# Editing a minibinder against a Peribacillus faecalis transcriptional regulator

The target was a winged helix-turn-helix transcriptional regulator from Peribacillus faecalis, or possibly one domain of it.

Target sequence: MKDKDFADAASLFKALSDPTRVKIAYLLTIKEQCVCDVAEVAEVSTATASHHLRLLRDIGIASYRKRGKQAFYCIMDETIKQLLNLTIEEKVGEQR

Starting minibinder, 89 residues: HRRRLSRKERIIEVGGELLEKYVGGEPELFRRMYRRLLEVAETTPAEELVVGMFSLFDETFVEFMEENYGGNEEFADFYRRYLRARALQ

The two are predicted to dock like this:
């Protein structure tokens, strides 16, 4: 493995071993989220939400883009998305 | 009948895909992490398994690096770079 591959693996495993950060990352799989919305839903301060979102971006799991004056974050990696979606129990009852 | 895979079984499947992507170039590490994922899944509730899996992968990765690259002069420089990558967290 190259040094970059080891760094990517180390960063990923460490980043997603934090329960609060996983919850925030899960919210990004639902739709693009701004910092304020993440803070509100995850019930953390805006500063805390911003910190976690920047970490997810810096390690390459999330990307952001500006829409007007606001930055929105979303998850880019499909395998990570699938895994995060499995953190929440799926609804039962869509049989009709 | 595939629709009856438990949430744990789906986590294990996607976890294996993740391991292939990130550590597939180190087959011994891959096998160790996957075996441990199977073991921890037996005792971890599904709602806790994703975080538990990443914690386990993090711990296993550190162990593997120490075992396979510790005590080697070339490793000292590599290991410092690896620790810096972890510290960015």
């Amino acid at each position: 493995m190259k040094d970059k591959d080891f760094a990517d693996a180390a960063s990923l495993f460490k980043a997603l071993s934090d329960p609060t950060r996983v919850k925030i990352a899960y919210l990004l799989t639902i739709k693009e989220q701004c910092v304020c919305d993440v803070a509100e839903v995850a019930e953390v301060s805006t500063a805390t939400a911003s910190h976690h979102l920047r970490l997810l971006r810096d390690i390459g799991i999330a990307s952001y883009r500006k829409r007007g004056k606001q930055a929105f974050y979303c998850i880019m990696d499909e395998t990570i998305k699938q895994l995060l979606n499995l953190t929440i129990e799926e609804k039962v009852g869509e049989q009709r | 009948h595939r629709r009856r895979l438990s949430r744990k079984e789906r986590i294990i499947e996607v976890g294996g895909e993740l391991l292939e992507k990130y550590v597939g170039g180190e087959p011994e590490l891959f096998r160790r992490m996957y075996r441990r994922l199977l073991e921890v899944a037996e005792t971890t509730p599904a709602e806790e398994l994703v975080v538990g899996m990443f914690s386990l992968f993090d711990e296993t990765f550190v162990e593997f690096m120490e075992e396979n690259y510790g005590g080697n002069e070339e490793f000292a420089d590599f290991y410092r770079r690896y620790l810096r990558a972890r510290a960015l967290q």

The site on the target was largely helical and nonpolar. One stretch presented Phe6, Leu12, Phe13 and Leu16, and another presented Thr79, Leu83 and Leu86, with the charged Lys14 and Asp77 nearby. The binder met these mainly with its first and third helices.

All structures and changes in binding described here were computed, not measured. Each variant was made from the best design so far, called the working design, and compared with it.

## The middle of helix 3

The first variant carried F54Y. The binder's Phe54 lay against the target's Leu12, Phe13, Leu16, Ser17 and Leu83. By prediction, F54Y probably impaired binding severely. The variant could not be placed reliably on the target, so its contacts were unknown. Tyrosine adds only a hydroxyl, which suggests that this greasy spot lacked the room or a hydrogen-bond partner for one.

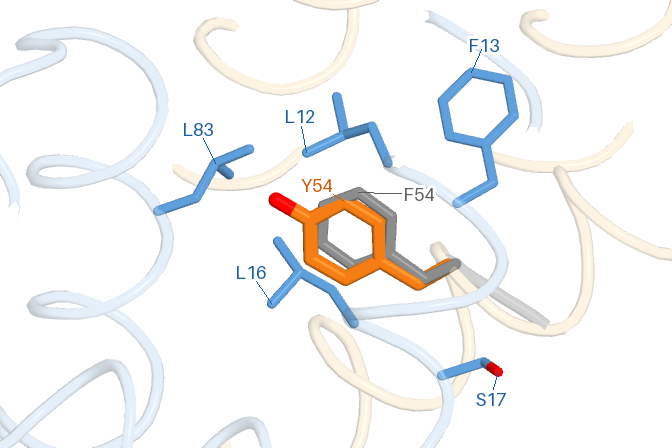
F54Y, with the old side chain in gray, the new one in orange, and target Leu12, Phe13, Leu16, Ser17 and Leu83 in blue. The close-ups each come from a single predicted structure, whose polar contacts are dashed; the discussion ignores those that don't recur across predictions.

The next variant combined F54P, at the same position, with Q89I at the binder's tail, where Gln89 touched target Lys14 and hydrogen-bonded to the Ala15 backbone. The binder bearing both was predicted to engage the target far less tightly than the working design. No trustworthy pose emerged. Proline removes the ring and tends to disrupt helices, making it the likelier cause, although the edits were not separated.

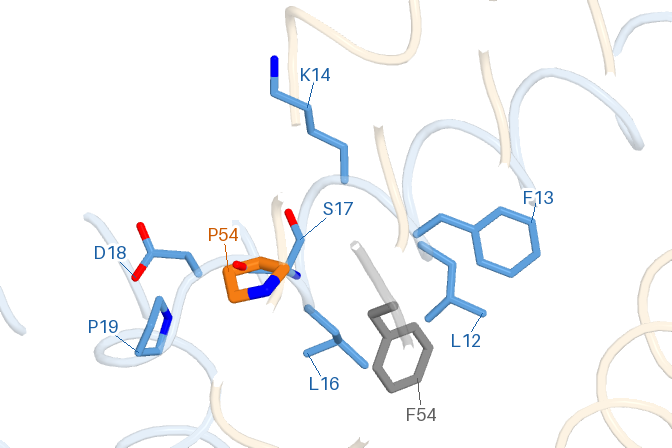
F54P, with the variant laid onto the earlier design's pose, near target Leu12, Phe13, Leu16 and Ser17.

D58T changed the binder's Asp58, which rested on target Phe13 and Lys14. Owing to this edit, the modelled complex weakened. Thr58 hydrogen-bonded to the backbone of both residues, but those bonds may not have repaid the loss of aspartate's packing or its negative charge near the lysine.

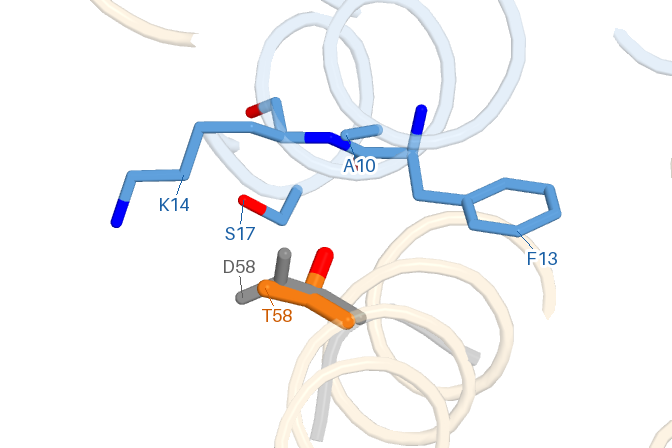
D58T beside target Ala10, Phe13, Lys14 and Ser17.

## Where helices 1 and 3 meet the target

Y22L and F54V came together. Binder Tyr22, in helix 1, touched target Ala9 and Leu12, sharing the latter with binder Phe54. The prediction classed the pair as strongly affinity-reducing. Leu22 kept its partners and added target Phe13, while Val54 no longer reached target Leu12 or Leu83. Valine was plausibly too short to span the site, though Y22L may have contributed.

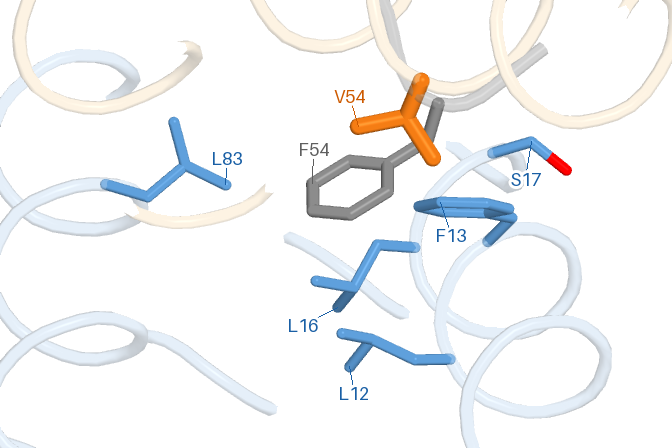
F54V among target Leu12, Phe13, Leu16, Ser17 and Leu83.

Another variant paired V14L with V62S. Binder Val14, in helix 1, sat against target Gln82 and Leu83, while Val62, in helix 3, had no lasting contact. Against the target, this variant was predicted to perform better than the working design, and both edits were carried forward. Leu14 also reached target Thr79, and Ser62 stayed out of contact. Elsewhere, binder Arg7 gained a hydrogen bond to the backbone of target Thr87, and binder Gln89 met target Leu55. The longer leucine may have filled spare room, but neither edit was tested alone.

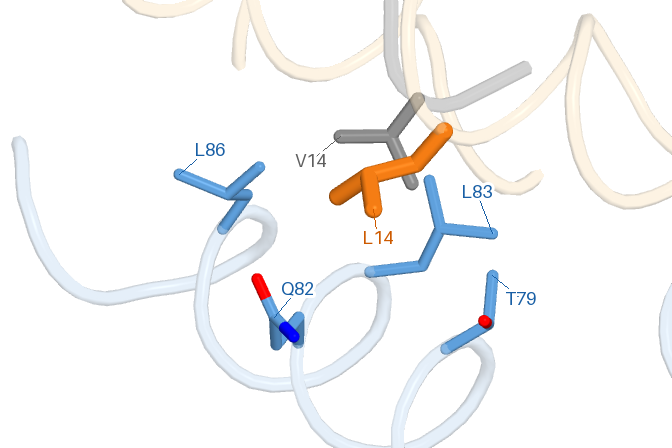
V14L beside target Thr79, Gln82, Leu83 and Leu86.

E47T was then combined with F54Y. Binder Glu47 only grazed target Thr87, while Phe54 bridged target Leu12 and Leu83. The computed result was that the pair probably impaired binding greatly. Thr47 brushed target Thr87 and Glu90, and Tyr54 kept target Phe13, Leu16 and Ser17 but lost both ends of the bridge. Given its earlier result alone, tyrosine was the likely cause.

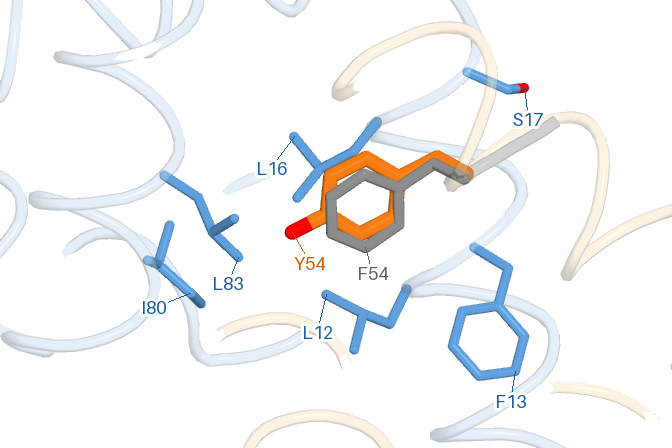
F54Y among target Leu12, Phe13, Leu16, Ile80 and Leu83.

L14I and F54I placed isoleucine at two binder positions. Leu14 had touched target Thr79, Gln82 and Leu83, the last shared with binder Phe54. The binder bearing these edits was expected to engage the target far less tightly than the working design. Ile14 lost target Thr79, and Ile54 lost target Leu12 and Ser17. The blame could not be divided, but nonpolar character apparently did not suffice without a matching shape.

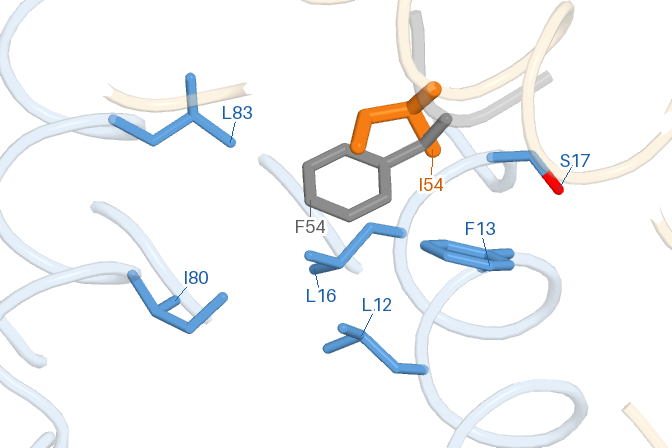
F54I among target Leu12, Phe13, Leu16, Ser17 and Leu83.

## Along the target's N-terminal stretch

F61L changed the binder's Phe61, in helix 3, which lay on target Phe6, Ala9, Ala10 and Phe13. Owing to this edit, the modelled complex strengthened, and F61L joined the working design. Leu61 kept the same partners. Binder Leu29 now reached target Phe6, binder Val51 met target Ser17, and binder Arg81 formed a salt bridge with target Asp5, although binder Gln89 left target Leu55. The smaller side chain may have let neighbouring surfaces settle closer together.

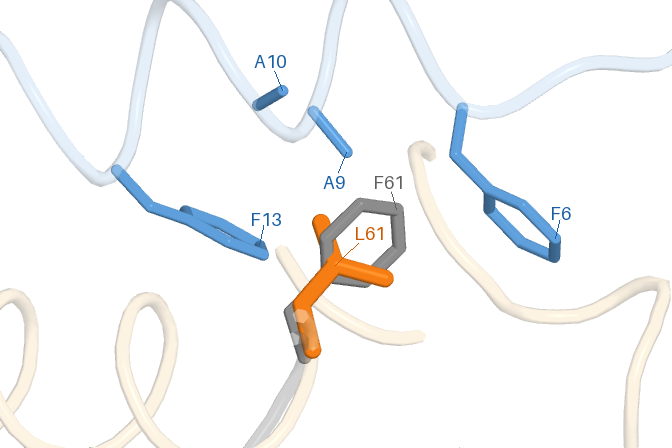
F61L against target Phe6, Ala9, Ala10 and Phe13.

V51T altered the binder's Val51, which touched target Ser17, Pro19 and Val22. Its predicted class was affinity-neutral, and it was not kept. Thr51 retained the first two partners and lost Val22. Threonine resembles valine in shape, which may explain the tolerance.

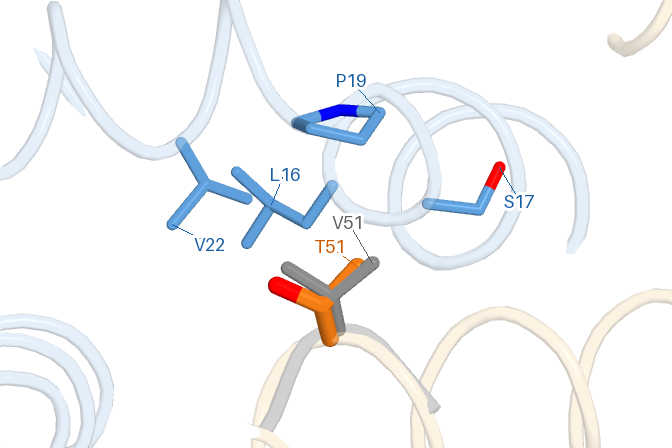
V51T near target Leu16, Ser17, Pro19 and Val22.

V23L was tried with E28A. Binder Val23 by now touched target Phe6, while Glu28, in helix 2, had no regular partner. Against the target, the variant was predicted to perform on par with the working design, which stayed unchanged. Leu23 still met Phe6 and Ala28 remained out of contact, so the interface seemingly gained nothing.

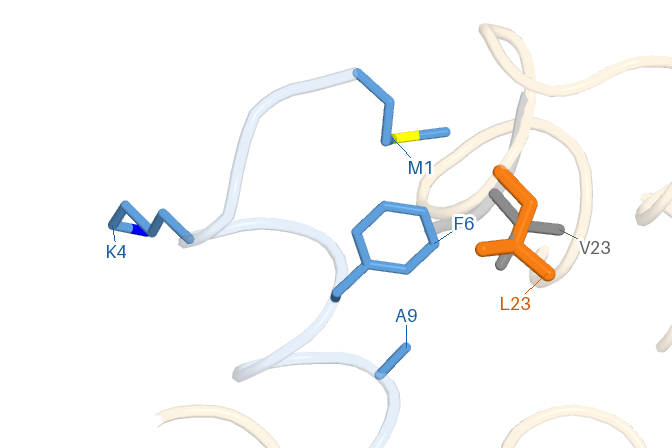
V23L near target Met1, Lys4, Phe6 and Ala9.

## Charged positions around the site

K21R and D58S came next. Binder Lys21 formed a salt bridge with target Asp77, and binder Asp58 lay on target Phe13 and Lys14. In the prediction, the pair probably made no difference to binding, and neither was kept. Arg21 preserved the bridge and added a hydrogen bond to target Thr79. Ser58 touched only Phe13, and binder Arg86 also lost its packing on Lys14. Either arginine offset a cost at position 58, or serine was better tolerated there than threonine.

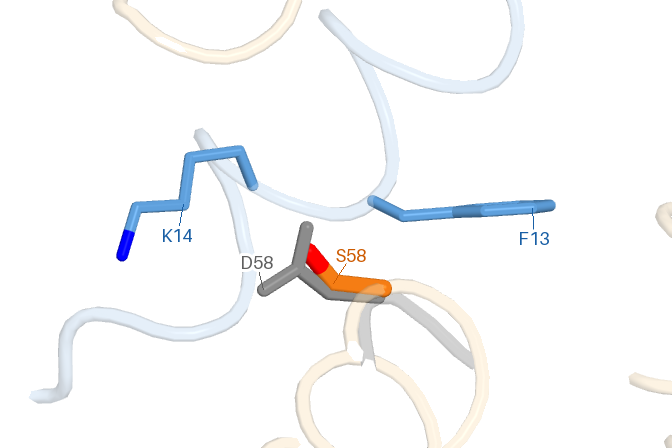
D58S beside target Phe13 and Lys14.

E74R reversed the charge of the binder's Glu74, a loop residue with no persistent target contact. The binder bearing it was predicted to engage the target about as tightly as the working design, and it was set aside. Arg74 found no partner either, and was presumably too distant to matter.

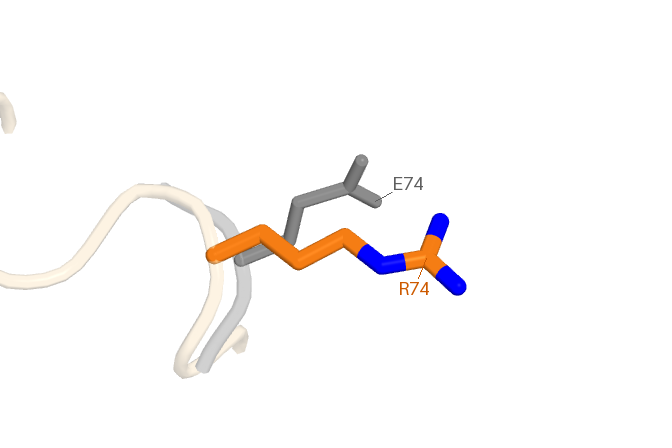
E74R, with no target residue close enough to be drawn.

## Between target Leu12, Phe13 and Leu83

M53W replaced the binder's Met53, in helix 3, which leaned on target Leu83. Owing to this edit, the modelled complex weakened sharply. Trp53 touched target Phe13 instead, and the binder shifted. Despite some new contacts elsewhere, binder Phe54 lost target Leu83, and binder Asp58 lost target Phe13 and Lys14. The rigid, bulky ring probably could not fit where flexible methionine had.

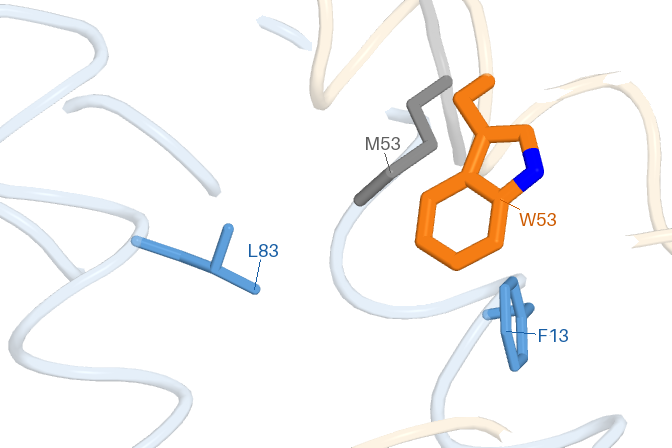
M53W with target Phe13 and Leu83.

Y22Q changed the binder's Tyr22, then resting on target Asp8, Ala9 and Leu12. The edit was computed to be affinity-neutral and was not adopted. Gln22 hydrogen-bonded to the backbone of target Ala9 and touched Ala9, Leu12 and Phe13. Along the binder's helix 1, Leu18 traded target Thr79 and Leu83 for Leu12, while Leu14 lost Thr79 and Lys21 gained a hydrogen bond to it. These changes may have cancelled out.

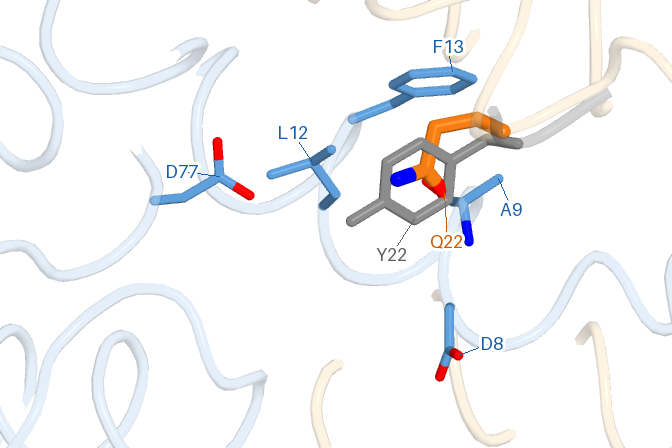
Y22Q near target Asp8, Ala9, Leu12, Phe13 and Asp77.

## The rim of the interface

V23L was also tried alone, lengthening the binder side chain that touched target Phe6. Against the target, this variant was expected to perform on par with the working design, and it was not retained. Leu23 simply kept that contact, suggesting that the extra carbon found nothing useful to fill.

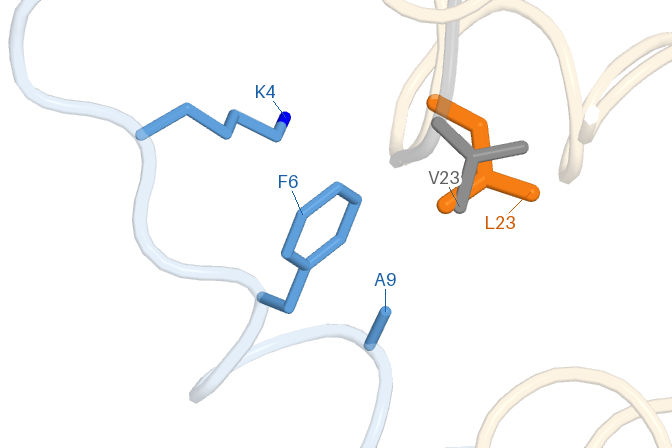
V23L beside target Lys4, Phe6 and Ala9.

F78L altered the binder's Phe78, in helix 4, which lay against target Asp5 and Phe6. As modelled, it probably made no difference to binding, and the working design stood. Leu78 touched target Lys4 instead. This target loop may have been adaptable enough to accept either side chain.

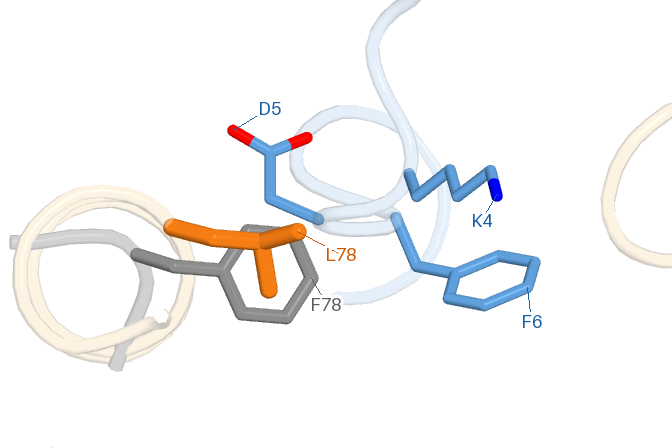
F78L near target Lys4, Asp5 and Phe6.

R10Y replaced the binder's Arg10, in helix 1, which rested on target Leu86. The binder bearing it was predicted to engage the target about as tightly as the working design, so it was left out. Tyr10 also covered Leu86, while binder Arg7 lost target Glu89. A ring and arginine's long stem apparently offered similar packing.

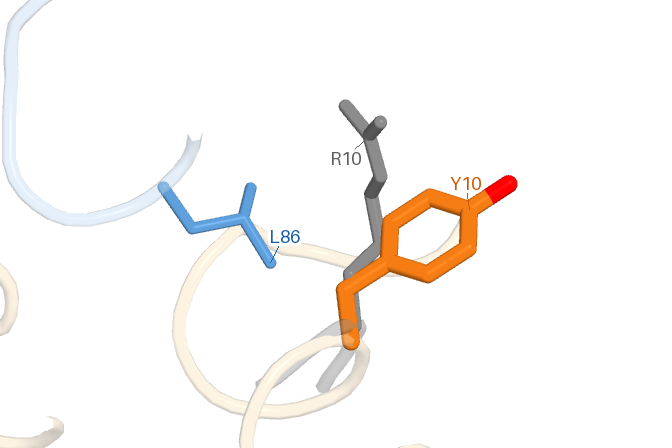
R10Y beside target Leu86.

## The whole interface

The best design carried V14L, F61L and V62S, and was predicted to bind far better than the starting design.

Final sequence: HRRRLSRKERIIELGGELLEKYVGGEPELFRRMYRRLLEVAETTPAEELVVGMFSLFDETLSEFMEENYGGNEEFADFYRRYLRARALQ

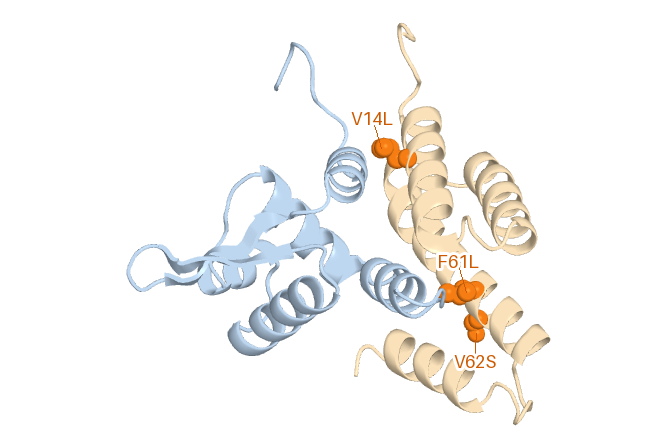
The final complex, with the target in pale blue, the binder in pale orange, and side chains that differ from the start as orange spheres.

The predictions favored a closely fitted nonpolar face, centred on a binder phenylalanine at 54 that spanned target Leu12, Phe13, Leu16 and Leu83. They preferred leucine to phenylalanine at binder position 61, beside target Phe6, and methionine to tryptophan at 53. Leucine at 14, reaching target Thr79, was favored together with serine at 62. Aspartate was the safest choice at 58, near target Lys14, and either lysine or arginine at 21 kept the salt bridge to target Asp77.

The edits tried at binder positions 10, 23, 28, 51, 74 and 78, like glutamine at 22, left predicted binding about the same. The predictions argued against threonine at 58, tryptophan's bulk at 53 and replacing Phe54, since every variant lacking that residue fared far worse.